# Changing a nanobody against an Acinetobacter rudis protein

The target is a DNA breaking-rejoining protein from Acinetobacter rudis.

Target sequence: MKKVFSTICIGIAMLSSNDICAKVIEKQISFNKGSTGSQLNDKLTGYDSIQYTLYAKADQLLSFNITSTNNLAKINIYSPGDRPGSAEALYRDSTSGDIILPKTGAYTIQIYQMRNSARRGGTVKYNLNLSVVDYD

Starting nanobody, numbered sequentially rather than by an antibody scheme: EVQLVESGGGLVQPGGSLRLSCAASGYTSRIWIMGWYRQAPGKGREFVAAIYSSGSIQYADSVKGRFTISRDNSKNTVYLQMNSLRAEDTAVYYCAAILRGDGLKRYWGQGTQVTVSS

Backbone model:
């Protein structure tokens, strides 16, 4: 798992908070050989987000579920070529879902926490379950 | 087992409309996702639209705003209303269903021809 940090302060400053700096933590998902799924455990503090990159093919079925401290973690999913903050999410503000993938390429799965907890600098721990499968 | 039977295909002029139906029978209580794919001659099969047991709906970008998927749960029937049809919509349209359970089995109908021609 590779981590890349980006700090986003200006986008959150539009909420009139001078002390809000957000890190974007980038990770790549690879499944174990012979596996179609992954379980990921991590934590978020404040307005930080984690962006997983997952390569997948059109017509595969992506299933996802996240559990977290007080159900505070949420998921956005973006199609290949789309980025958080500049494009509409394929799947928004959810804790679980299933998607027939529309494109082949690198999907972005963004994990973040609810604004009220983020504003207070809260830390949330989460367990993310992902699977990508073909049909029989 | 689930059987899917499509109907409603035909010949229509550009700008016209058609409504496809897909009736499911058999072990329909396990159906998780129903939807439509299409295949033009010499091309691969392409996703068109799906409706999930949750009520969530998904469209391919190429049909958004022109096609509407809907469901009648009392009849285990899914509809595809196709408006503003174009020549590139010409294809065999297949109904598909994905069942819960081992292997995420996907069932296909026989297909119905949609031809959009002047």
């Amino acid at each position: 798992m590779k981590k890349v940090f980006s700090t986003i302060c200006i986008g959150i400053a539009m909420l009139s908070s001078n002390d809000i700096c957000a890190k974007v933590i980038e990770k790549q998902i690879s499944f174990n050989k012979g596996s179609t799924g992954s379980q990921l455990n991590d934590k978020l503090t404040g307005y930080d987000s984690i962006q997983y990159t997952l390569y997948a093919k059109a017509d595969q079925l992506l299933s996802f579920n996240i559990t977290s401290t007080n159900n505070l973690a949420k998921i956005n999913i973006y199609s290949p070529g789309d980025r958080p903050g500049s494009a509409e999410a394929l799947y928004r503000d959810s804790t679980s879902g299933d998607i027939i993938l529309p494109k082949t390429g690198a999907y972005t799965i963004q994990i973040y926490q609810m604004r009220n907890s983020a504003r207070r600098g809260g830390t949330v721990k989460y367990n993310l379950n992902l699977s990508v499968v073909d049909y029989d | 087992e689930v059987q899917l039977v499509e109907s409603g295909g035909g010949l229509v002029q550009p700008g016209g409309s058609l409504r496809l139906s897909c009736a499911a029978s058999g072990y329909t209580s396990r159906i998780w996702i129903m939807g439509w794919y299409r295949q033009a001659p010499g091309k691969g099969r392409e996703f068109v639209a799906a409706i999930y047991s949750s009520g969530s709906i998904q469209y391919a970008d190429s049909v958004k705003g022109r096609f509407t998927i809907s469901r009648d749960n009392s009849k285990n029937t899914v509809y595809l209303q196709m408006n503003s049809l174009r020549a590139e919509d010409t294809a065999v349209y297949y109904c598909a269903a994905i069942l819960r359970g081992d292997g995420l089995k996907r069932y296909w109908g026989q297909g119905t021809q949609v031809t959009v021609s002047s």

All structures and outcomes here come from prediction, not measurement.

## Design 1: Arg106→Trp

Is Arg106→Trp, in the binder's CDR3, predicted to reduce binding to the target?

Result: Yes, it reduces predicted binding. Arg106 forms a salt bridge with target Asp59 and rests against target Tyr135. Tryptophan offers a broad ring but no charge, and the variant cannot be placed reliably on the target. The starting nanobody remains the template, the best design so far.

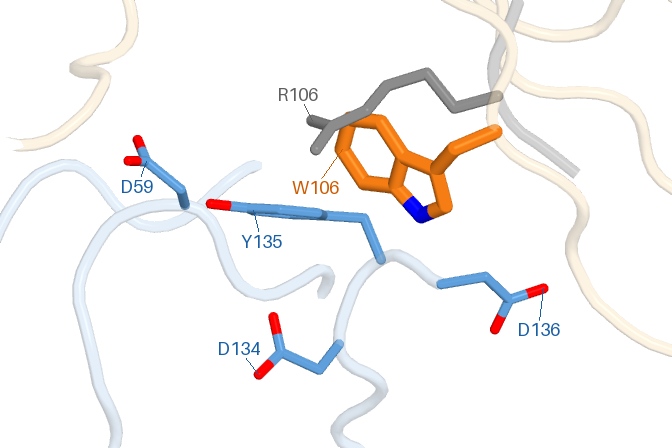
Arg106→Trp near target Asp59, Asp134, Tyr135 and Asp136, with the old side chain gray, the new one orange and target residues blue. Only one of the repeated predictions is pictured each time, with dashes for its possible hydrogen bonds; a bond that most other predictions lack is treated as absent in the text.

## Design 2: Arg106→Glu

Is the Arg106→Glu variant expected to be a poorer binder than the template?

Result: Yes, a poorer binder in the prediction. Glutamate puts a negative charge where arginine pairs with target Asp59, so repulsion is plausible, although no dependable binding geometry emerges to show it.

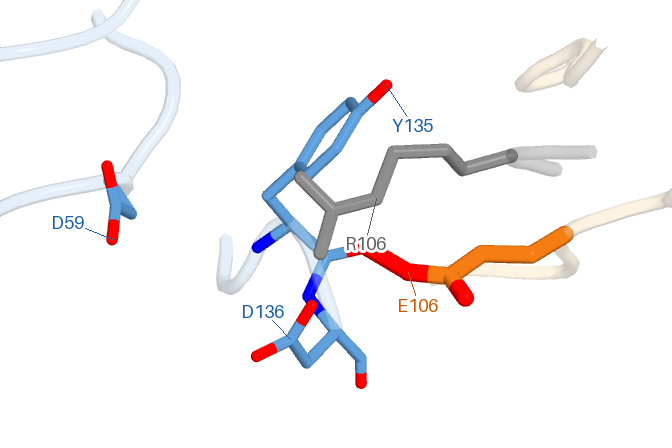
Arg106→Glu beside target Asp59, Tyr135 and Asp136.

## Design 3: Arg106→His

Does Arg106→His leave the binder's predicted affinity intact?

Result: No, predicted affinity drops. Histidine is shorter than arginine and mostly uncharged at neutral pH, so it probably cannot maintain the bridge to target Asp59. Its own contacts are uncertain, and the template keeps Arg106.

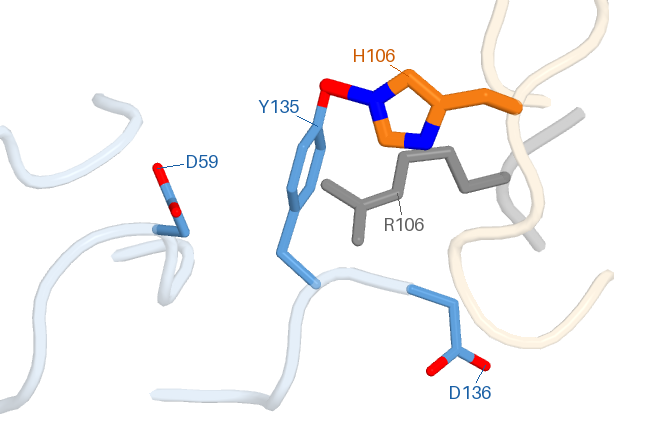
Arg106→His with target Asp59, Tyr135 and Asp136.

## Design 4: Tyr52→Ser + Asp102→Ala

How does Tyr52→Ser + Asp102→Ala, in the binder's CDR2 and CDR3 respectively, change predicted affinity?

Result: It raises predicted affinity greatly, and this design becomes the template. Tyr52 lies against target Asp98 and hydrogen-bonds to the backbone of target Ile100, while serine makes no lasting contact. Neither does binder residue 102, before or after.

Elsewhere, binder Leu104 gains contact with target Tyr135 and a backbone-to-backbone hydrogen bond with target Asp136, while binder Tyr37 lets go of target Asp59. Removing a negative charge may help against this aspartate-rich site, but this design cannot separate the two changes.

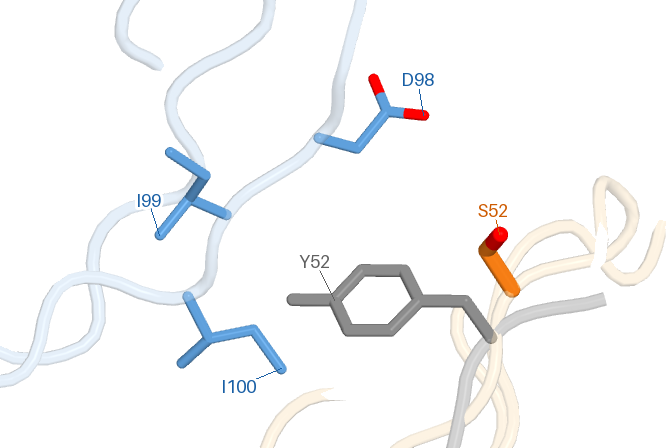
Tyr52→Ser near target Asp98, Ile99 and Ile100.

## Design 5: Ile98→Leu + Arg106→Thr

Does Ile98→Leu + Arg106→Thr, both in the binder's CDR3, reduce modelled binding?

Result: Yes, modelled binding falls sharply. Both original residues touch target Tyr135, and threonine cannot replace the salt bridge to target Asp59. That loss is a likely cause, but the variant has no trustworthy placement and leucine's share is unknown.

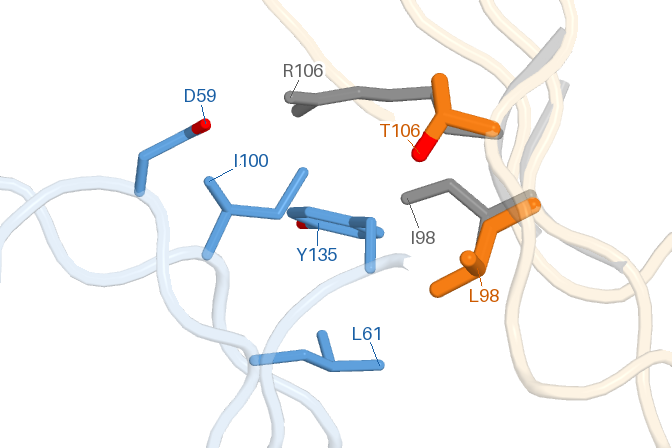
Ile98→Leu + Arg106→Thr laid onto the template's pose, with target Asp59, Leu61, Ile100 and Tyr135.

## Design 6: Arg106→Ile

Is the Arg106→Ile variant predicted to be a poorer binder than the template?

Result: Yes, it is predicted to be far poorer. Isoleucine could in principle lie against target Tyr135, but it lacks the reach and charge to pair with target Asp59. No convincing complex emerges, suggesting that hydrophobicity is not enough here.

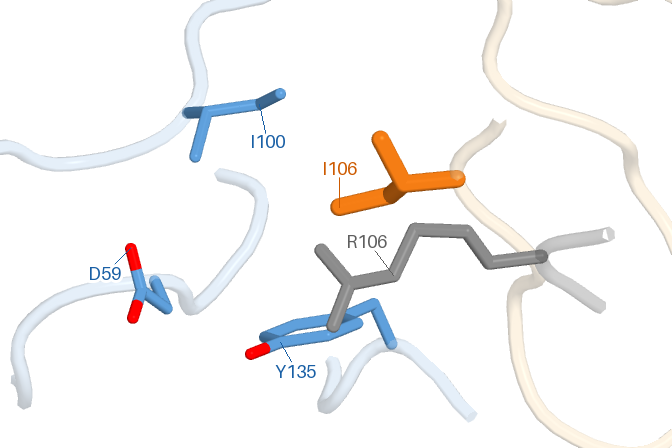
Arg106→Ile near target Asp59, Ile100 and Tyr135.

## Design 7: Gln58→Val

Does Gln58→Val, in CDR2, leave the binder's computed affinity intact?

Result: No, computed affinity drops. Gln58 touches target Ile100 and hydrogen-bonds to its backbone. Valine's side chain cannot make that bond and meets target Ile99 instead.

Other contacts appear: binder Tyr37 hydrogen-bonds to target Asp59, binder Ser56 touches target Tyr91, and binder Asp61 forms a salt bridge with target Lys103. They apparently do not make up for the lost hold, and Gln58 stays.

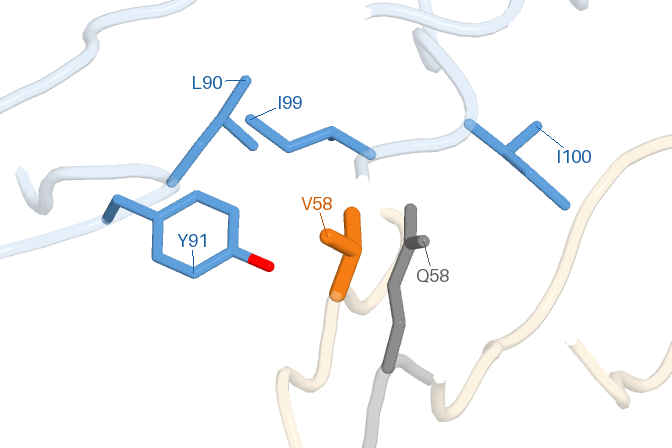
Gln58→Val among target Leu90, Tyr91, Ile99 and Ile100.

## Design 8: Ala102→Ser

How does Ala102→Ser in the binder's CDR3 change affinity for the target?

Result: It is expected to leave affinity about unchanged. Neither residue keeps in contact with the target, which may be why an added hydroxyl matters little. The template retains Ala102.

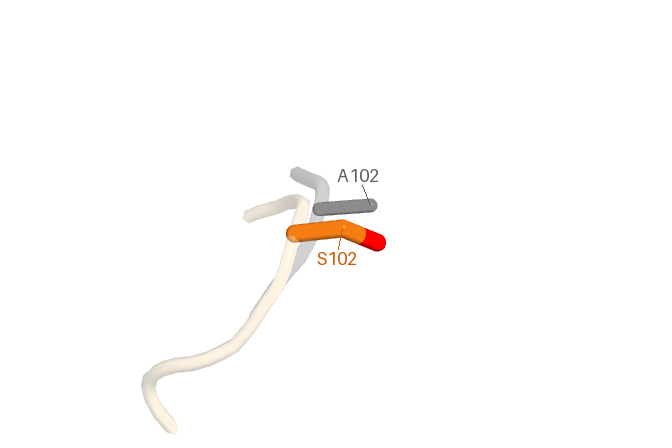
Ala102→Ser, with no target residue near enough to be drawn.

## Design 9: Ile33→Leu + Arg106→Glu

Does Ile33→Leu + Arg106→Glu reduce the nanobody's predicted binding?

Result: Yes, predicted binding is much weaker. In the template, Ile33 of CDR1 sits against target Leu61 and Arg106 pairs with target Asp59. Where the variant sits is uncertain. Glutamate alone is unfavorable in Design 2, so the charge reversal may account for the loss, leaving leucine's effect open.

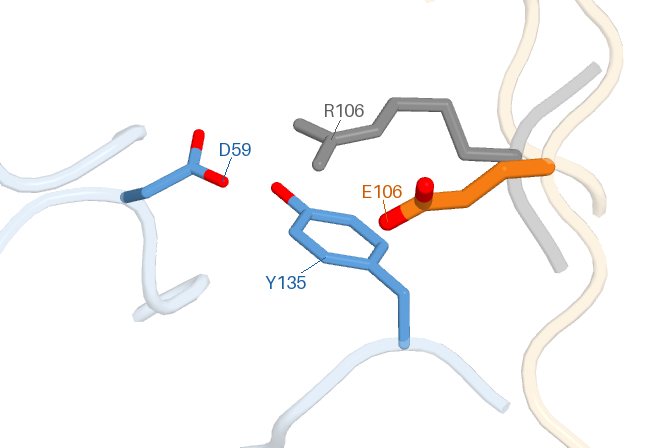
Arg106→Glu laid onto the template's pose, beside target Asp59 and Tyr135.

## Design 10: Trp32→Phe

Is the variant with Trp32→Phe in CDR1 modelled as a poorer binder than the template?

Result: No, it is modelled as a better binder and becomes the template. Trp32 lies against target Leu61 and Asp98 and hydrogen-bonds to the latter. Phenylalanine touches both but gives up the bond. The smaller ring may fit more easily, though the contacts do not explain the gain.

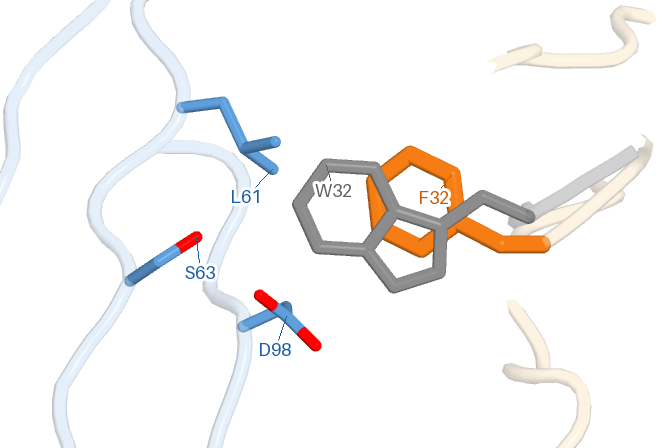
Trp32→Phe near target Leu61, Ser63 and Asp98.

## Design 11: Phe32→Tyr

Does Phe32→Tyr leave the binder's predicted affinity intact?

Result: Yes, predicted affinity is about the same. Tyrosine still touches target Asp98 and adds a hydrogen bond to it, but loses target Leu61. Binder Gln58 also picks up target Ile99. These gains and losses may cancel, and Phe32 is kept.

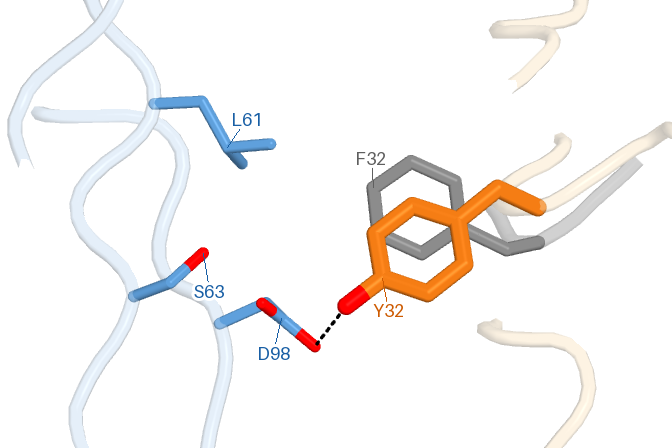
Phe32→Tyr with target Leu61, Ser63 and Asp98.

## Design 12: Arg106→Met

How does Arg106→Met change the binder's computed affinity?

Result: It lowers computed affinity greatly. Methionine is long and flexible like arginine, yet the variant finds no well-defined position on the target. This points to the positive charge facing target Asp59 as an important missing feature.

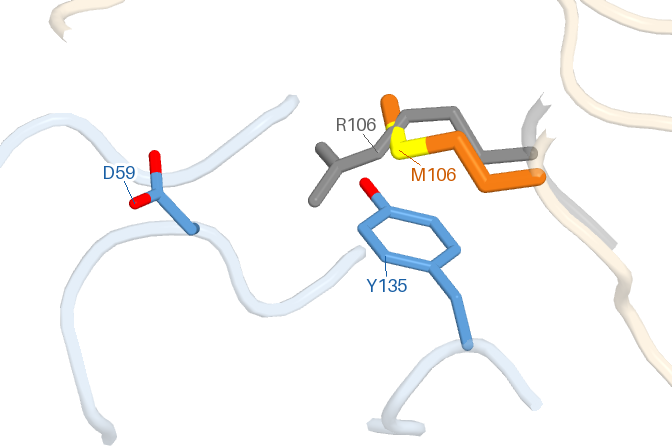
Arg106→Met beside target Asp59 and Tyr135.

## Design 13: Ser52→Tyr

Is Ser52→Tyr, in the binder's CDR2, expected to reduce binding?

Result: No, it increases predicted binding, and this design becomes the template. Where serine has no stable partner, tyrosine reaches target Asp98 and Ile99 and hydrogen-bonds to the backbone of target Ile100. Binder Ile33 now touches target Ile100, binder Tyr37 regains its hydrogen bond to target Asp59, and binder Gln58 shifts its packing from target Ile100 to Ile99.

This reversal suggests that Asp102→Ala drives the gain in Design 4, although binder residue 32 also differs between the two comparisons.

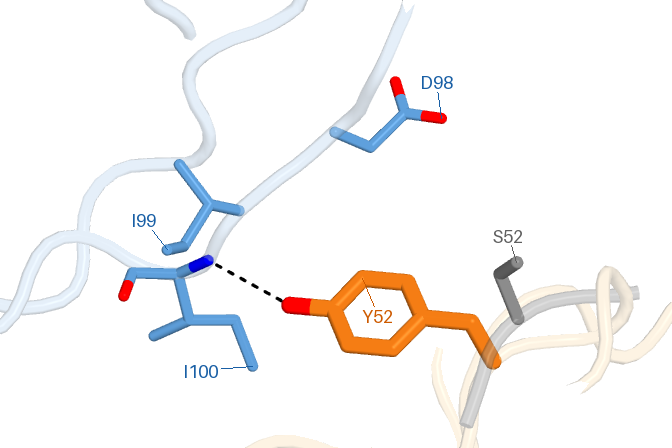
Ser52→Tyr alongside target Asp98, Ile99 and Ile100.

## Design 14: Arg100→Gln + Arg106→Ile

Is the Arg100→Gln + Arg106→Ile variant predicted to bind more poorly than the template?

Result: Yes, far more poorly in the prediction. Arg100, in the binder's CDR3, hydrogen-bonds to target Ser63 and forms a salt bridge with target Asp98, while Arg106 bridges to target Asp59. Both charges go, and no reliable complex remains. Arg106→Ile is already very costly alone, so Arg100's contribution cannot be judged.

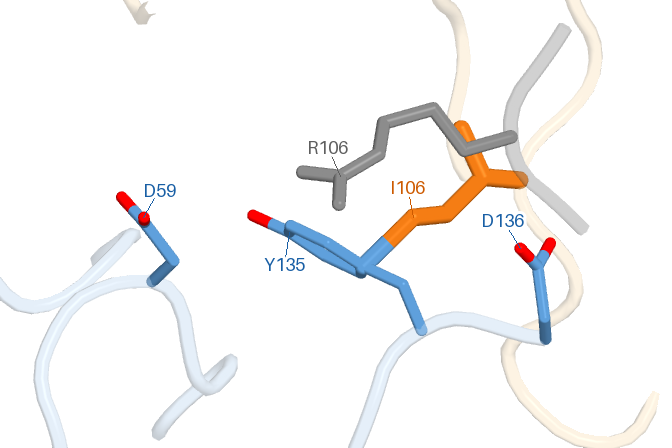
Arg106→Ile near target Asp59, Tyr135 and Asp136.

## Design 15: Phe32→His + Arg106→Ser

Does Phe32→His + Arg106→Ser leave the binder's modelled affinity intact?

Result: No, modelled affinity drops steeply. Histidine is more polar than the phenylalanine lying against target Leu61 and Asp98, and small, neutral serine is unlikely to replace arginine at target Asp59 and Tyr135. The binding geometry is unresolved, and neither change is tested alone.

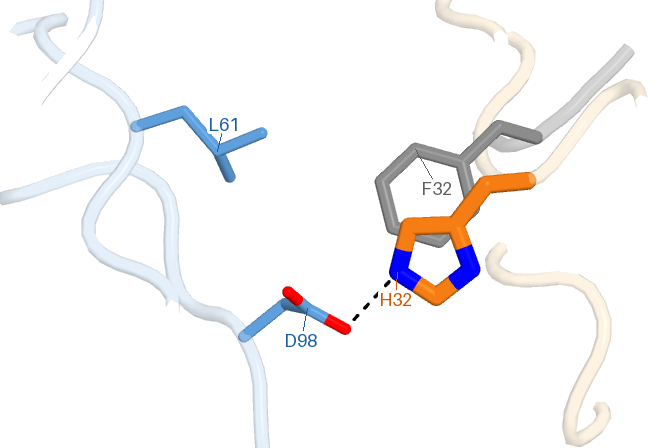
Phe32→His beside target Leu61 and Asp98.

## What the predictions favor

The best overall is Design 13, which differs from the start by Trp32→Phe + Asp102→Ala. It is predicted to bind far better, with a confidently modelled interface.

Final sequence: EVQLVESGGGLVQPGGSLRLSCAASGYTSRIFIMGWYRQAPGKGREFVAAIYSSGSIQYADSVKGRFTISRDNSKNTVYLQMNSLRAEDTAVYYCAAILRGAGLKRYWGQGTQVTVSS

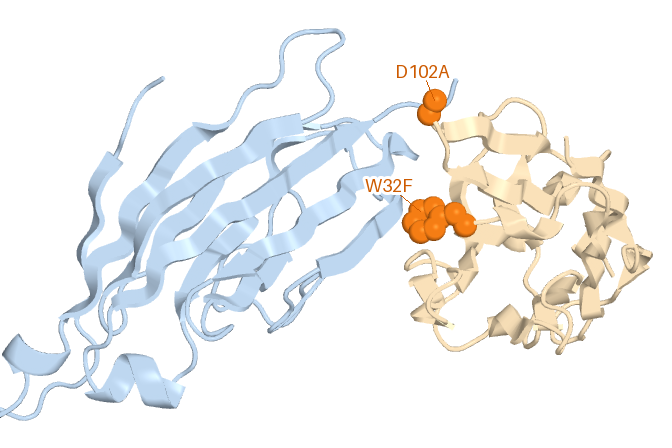
The whole final complex, with the target pale blue, the binder pale orange and side chains that differ from the start as orange spheres.

Most consistently, the predictions favor arginine at binder position 106, paired with target Asp59 and resting on target Tyr135. Binder Tyr37 also hydrogen-bonds to that aspartate, and hydrophobic binder residues Ile98 and Leu104 meet that tyrosine. Leu104 additionally touches target Leu61 and Val133 and bonds through its backbone to target Asp136.

Along the target strand from Asp98 to Ile100, they favor side chains that both pack and hydrogen-bond to the backbone, as binder Tyr52 and Gln58 do. Binder Ile33, Phe47 and Arg100 also contact this strand, though none is tested alone. Binder position 32 suits phenylalanine, or about equally tyrosine, over tryptophan, and position 102 appears to suit a small neutral residue such as alanine or serine.

In the binder, the predictions argue against replacing Arg106, trading Tyr52 or Gln58 for short side chains that lose the backbone bonds and, more tentatively, keeping a negative charge at position 102.